The starting design is a nanobody that rests its CDR3 loop against the F subunit of a vacuolar H+-transporting two-sector ATPase from Betaproteobacteria.

Target: MTGPVYIGDEISAAGWRLTGVRVSTPGPGRETEAFASARGRASLVLVSAAVAARIDAAALSTAAGALTPLMLVLPDPQGEVETPGLAGRLRTQLGLEG

Starting design: DVQLVESGGGLVQAGGSLGLSCAASGTITSINIMGWYRQAPGKQREMVATSGTDGSTKYADSAKGRFTISRDNAKNTVYLQMNSLKPEDTAVYYCNYDEIIDGIPGESYWGQGTQVTVSS

The binder's backbone at P105, G106 and S108 hydrogen-bonds to target S24 and T25, while binder I104 lies against target V5, A38 and R41. Binder D98, D102 and E107 form salt bridges with target R30, R22 and R17, respectively. Nothing here is measured in a lab: every structure is predicted, and every effect is judged from a model's assessment of the interface.

## Design 1: positions 105 and 107

Q: What do P105→V and E107→W do to the starting design?

A: They make it more likely to bind, by the model. Binder E107 pairs with target R17 but also sits near the negative E10. Tryptophan removes that repulsion and spreads over target E10, A13, A14, R17, V23 and T25, while V105 keeps the backbone bond to target S24. The broader packing may explain the gain, though neither substitution is isolated. Both carry forward.

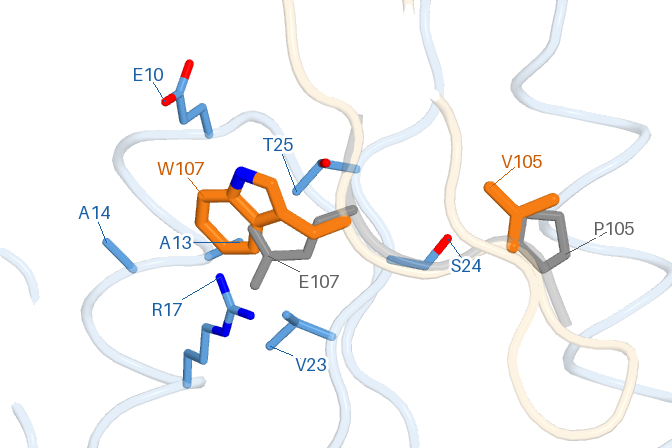
E107→W and P105→V near target E10, R17 and S24, with old side chains gray, new ones orange and target residues blue. These views use one predicted model apiece and draw its polar contacts as dashes; the text follows the consensus of the predictions, so the two can differ.

## Design 2: positions 106 and 107

Q: How do G106→P and W107→F compare with the best design so far?

A: The model finds binding far less likely and cannot place the binder reliably. Proline lacks a backbone NH and restricts the loop, so it may disrupt the bond from G106 to target T25. Phenylalanine also offers less surface than tryptophan, and either could be responsible.

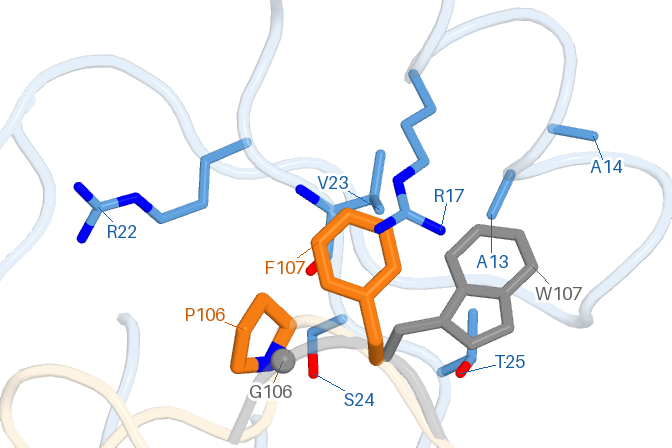
W107→F and G106→P laid onto the earlier pose, near target R17, V23 and T25.

## Design 3: positions 105 and 108

Q: What happens with V105→S and S108→N?

A: This design is far less likely to bind, by the model, and its position on the target is uncertain. Beforehand, V105 touches target A34 and S108 hydrogen-bonds to target T25. Disturbing either could matter, but there are no dependable new contacts to compare.

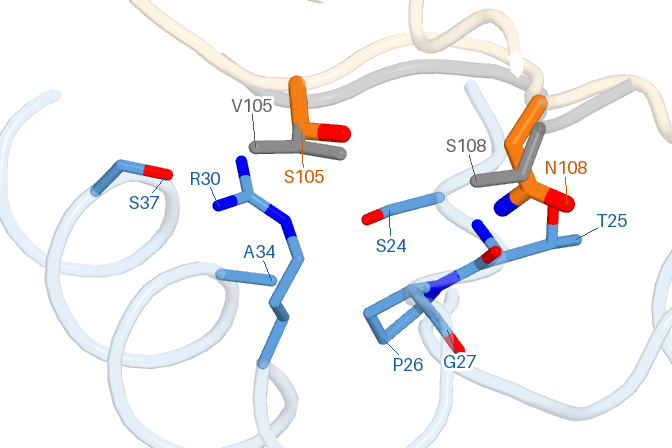
S108→N and V105→S laid onto the earlier pose, near target S24, T25 and A34.

## Design 4: positions 105 and 107

Q: What if V105→F is paired with W107→D?

A: The modelled chance of binding stays about the same. D107 exchanges tryptophan's broad packing for a salt bridge with target R17, while F105 extends beyond target A34 to R30 and E33. Gains and losses may cancel, and neither substitution is kept.

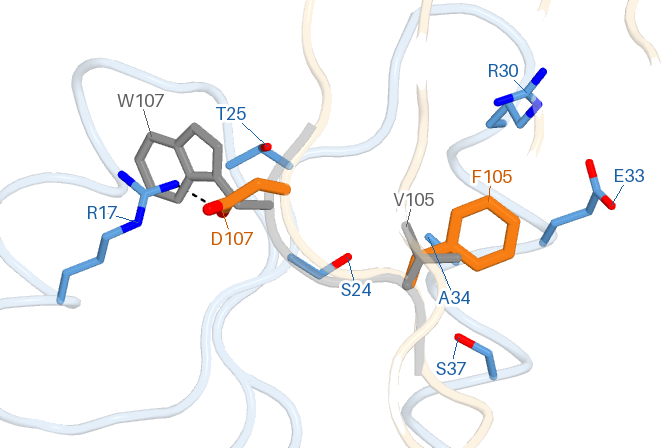
V105→F and W107→D beside target R17, R30, E33 and A34.

## Design 5: position 98

Q: What does D98→E, in CDR3, do?

A: By the model, binding becomes far more likely. Both acids form a salt bridge with target R30, but glutamate also restores packing against it, which aspartate has at the start and lacks after Design 1. The backbone of binder V105 gains a bond to target S37. One extra methylene probably lets the charges meet with the loop better seated. E98 carries forward.

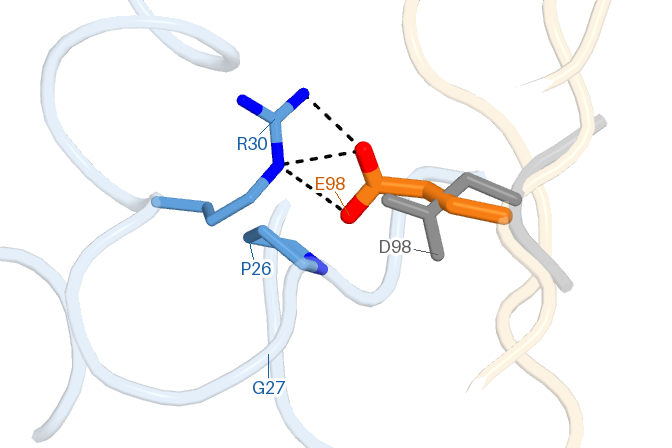
D98→E beside target P26, G27 and R30.

## Design 6: position 108

Q: How does the loop respond to S108→R?

A: The design is far less likely to bind, by the model, which settles on no clear arrangement. S108 sits close to target T25 and hydrogen-bonds with its backbone. A long, charged arginine probably cannot fit the same way.

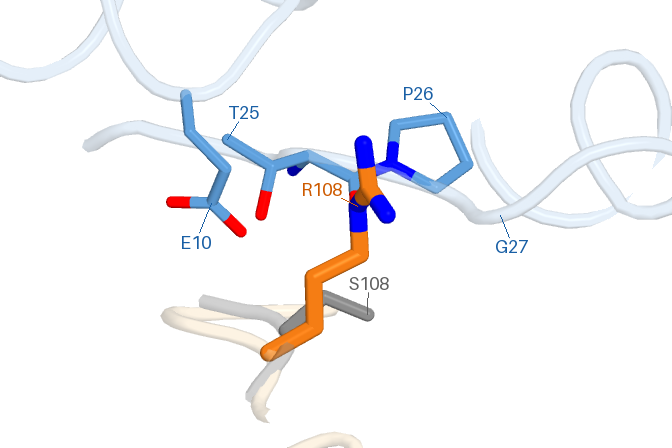
S108→R near target E10, T25, P26 and G27.

## Design 7: position 106

Q: What follows from G106→H?

A: Predicted binding is again far less likely, with no trustworthy placement. Binder G106 bonds backbone to backbone with target T25. Together with the proline design, this suggests that the close approach or the loop's shape depends on glycine.

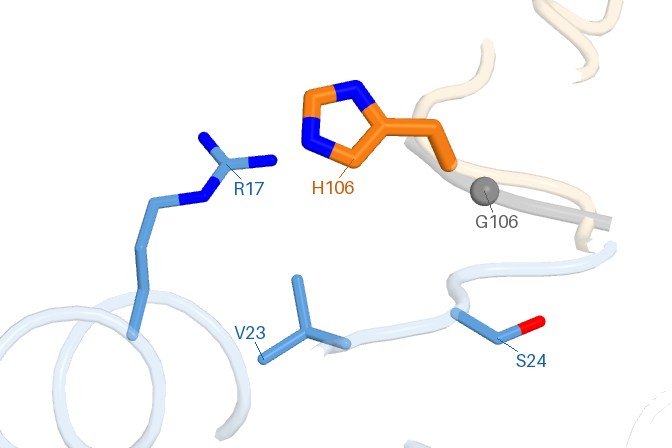
G106→H near target R17, V23 and S24.

## Design 8: positions 105 and 107

Q: Where do V105→M and W107→N leave the binder?

A: They leave it less likely to bind, by the model. M105 adds packing on target R30 and E33, but N107 replaces a wide contact patch with a hydrogen bond to target R17. The added packing may not cover that loss. Design 5 remains the best so far.

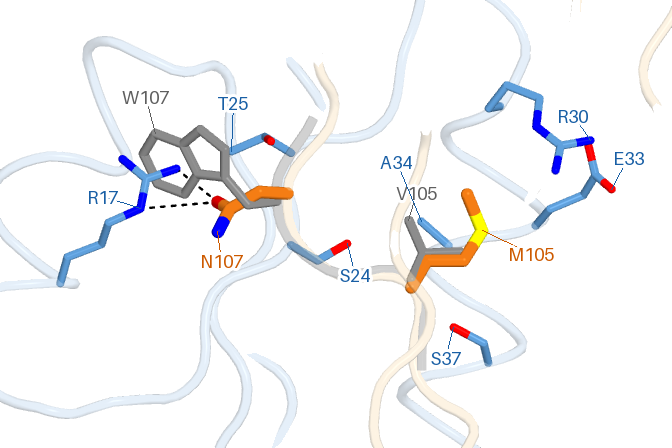
V105→M and W107→N beside target R17, R30, E33 and A34.

## Design 9: positions 50 and 104

Q: What comes of T50→W in CDR2 with I104→L in CDR3?

A: The model rates this design more likely to bind. T50 only grazes target R30, whereas tryptophan lies against it, and aromatic rings generally suit arginine's flat, charged end. L104 retains target V5, R22 and A38 but releases R41. Binder E98 loses its packing on target R30, and binder D102 its salt bridge with target R22. The credit cannot be divided, and both substitutions carry forward.

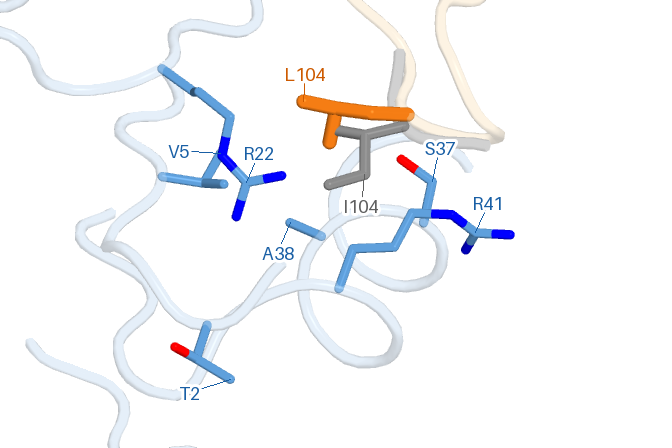
I104→L among target V5, R22, A38 and R41.

## Design 10: position 107

Q: What does W107→D do on its own?

A: Binding is far less likely, by the model. Aspartate forms a salt bridge with target R17 but gives up the packing across E10, A13, A14, V23 and T25. With the rest of this loop unchanged, covering that partly nonpolar patch seems worth more than pairing charges.

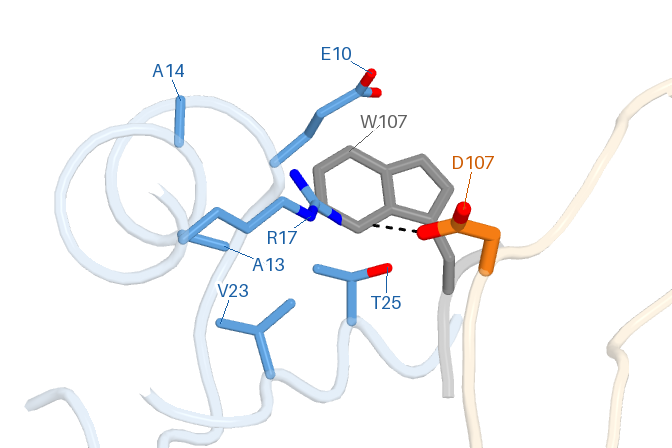
W107→D against target E10, A13, A14, R17, V23 and T25.

## Design 11: position 105

Q: And V105→S on its own?

A: This design is also far less likely to bind, by the model. Serine still touches target A34 and adds a hydrogen bond to S24, but the backbone bond to target S37 disappears. Binder L104 also loses target V5. Valine's nonpolar branch may help seat this version of the loop.

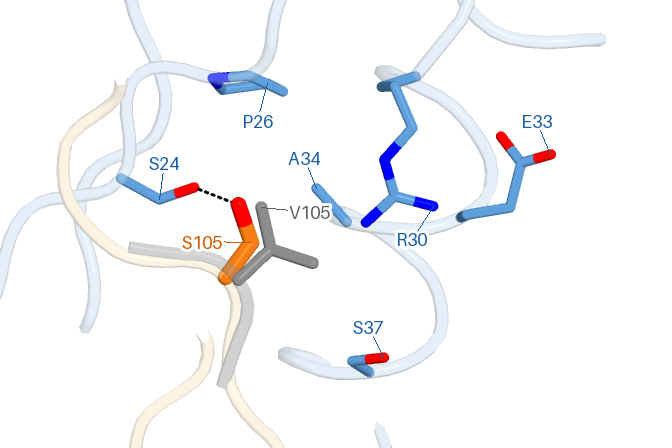
V105→S beside target S24, A34 and S37.

## Design 12: position 50

Q: What happens when W50→D puts an acid near target R30?

A: The modelled likelihood of binding falls steeply, and no reliable complex emerges. Losing the ring that lies against target R30 is a plausible cause. Binder E98 already pairs with that arginine, so another acid may have little to add.

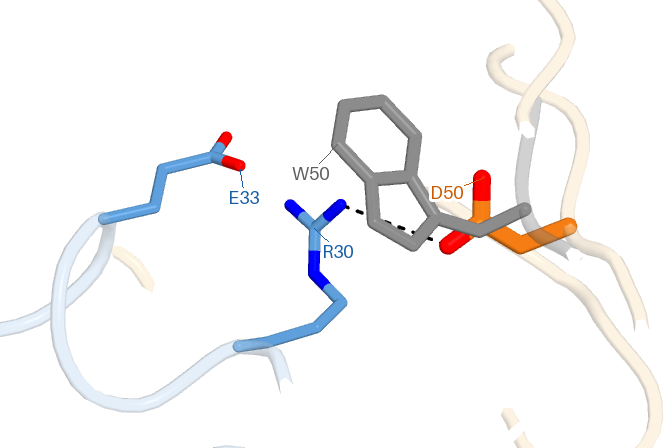
W50→D near target R30 and E33.

## Design 13: position 104

Q: How does L104→M fare?

A: It makes the design less likely to bind, by the model. Methionine keeps target V5 and A38 and trades R22 for R41. A branched side chain may fit here better than a flexible one, though such similar contacts do not settle the reason.

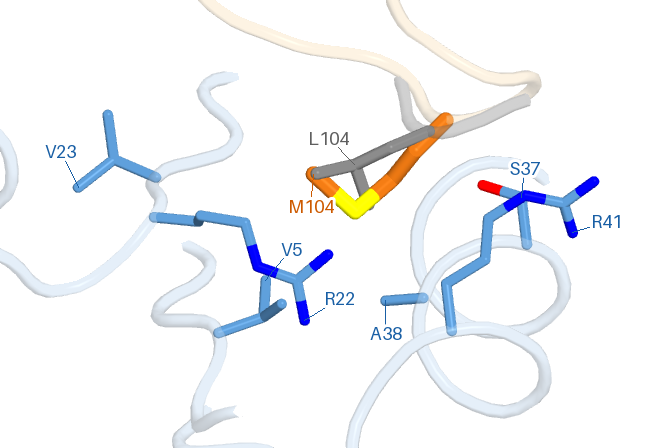
L104→M among target V5, R22, A38 and R41.

## Design 14: positions 105 and 107

Q: What do V105→S and W107→D do together?

A: By the model, the design is about as likely to bind as the best so far, although each substitution alone costs a great deal. D107 scarcely reaches target R17. S105 moves from target A34 to S24, T25 and P26, taking over the backbone bond that binder G106 makes to T25. Binder W50 gains contacts with target G29 and E33. This rearrangement may compensate, a reminder that effects need not add. Neither substitution is kept.

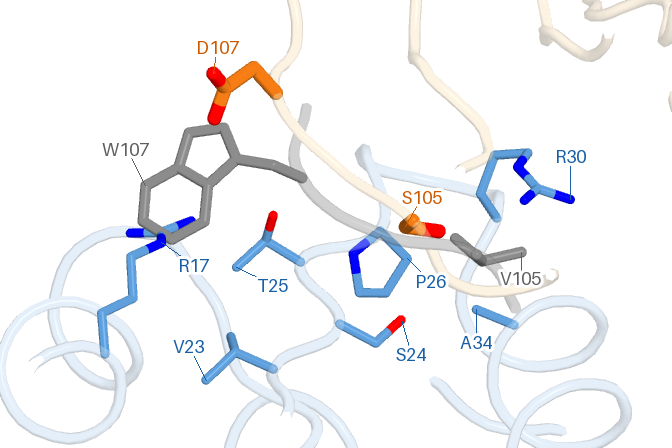
V105→S and W107→D beside target R17, S24, T25 and P26.

## Design 15: positions 33 and 105

Q: What if I33→V, in CDR1, accompanies V105→S?

A: The model makes binding less likely. Binder position 33 touches target R30 with either side chain, and S105 again gains a bond to target S24 while losing the one to S37. The drop is smaller than for V105→S alone, perhaps because binder W50 and L104 now reach target E33 and R41, respectively.

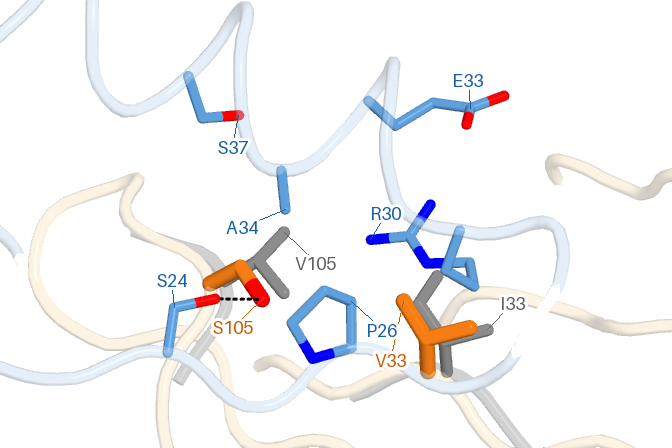
V105→S and I33→V near target S24, R30, A34 and S37.

## Design 16: positions 104 and 108

Q: What is the effect of L104→F with S108→D?

A: The pair leaves the design far less likely to bind, by the model. The binder shifts, and F104 loses target V5, R22 and A38, only brushing S37. D108 still hydrogen-bonds to target T25, but the backbone bonds from binder D102 and V105 to target R41 and S24 break. Either the ring's bulk or the new charge could drive the shift.

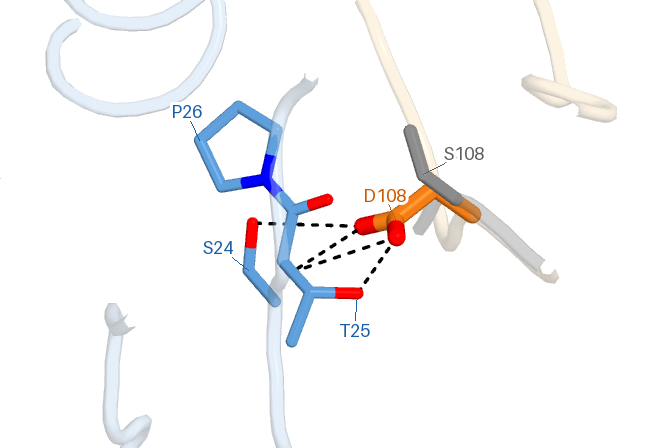
S108→D beside target S24, T25 and P26, with the old binder laid onto the new pose.

## What the target wants

Design 9 is the best overall, carrying T50→W, D98→E, I104→L, P105→V and E107→W. By the model, it is far more likely to bind than the start, and its interface is predicted with confidence.

Final design: DVQLVESGGGLVQAGGSLGLSCAASGTITSINIMGWYRQAPGKQREMVAWSGTDGSTKYADSAKGRFTISRDNAKNTVYLQMNSLKPEDTAVYYCNYEEIIDGLVGWSYWGQGTQVTVSS

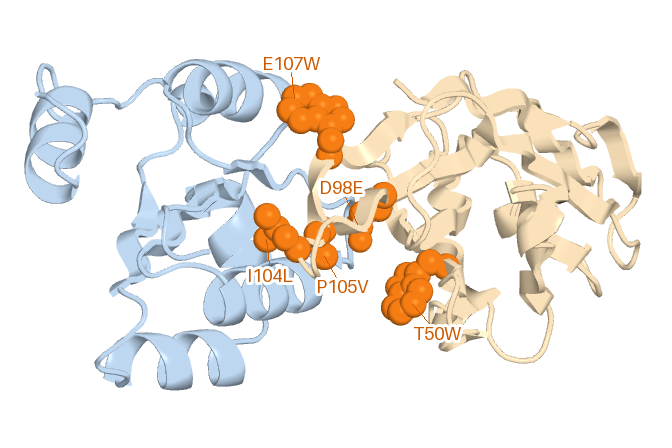
The final complex, with the target pale blue, the binder pale orange and side chains that differ from the start as orange spheres.

The predictions favor a CDR3 whose backbone runs close along target S24 and T25, with glycine at binder position 106 and a small serine at 108. Around these they favor nonpolar packing: leucine at 104 against target V5, R22 and A38, valine at 105 against target A34, and tryptophan at 107 across the patch around target R17. Target R30 is best met by glutamate at binder position 98, the clearest single gain, with tryptophan at 50 alongside.

They disfavor replacing binder G106, enlarging S108, putting an acid at 50 or using methionine at 104. Serine at 105 and aspartate at 107 are each costly alone, and together they only break even, with rearranged contacts.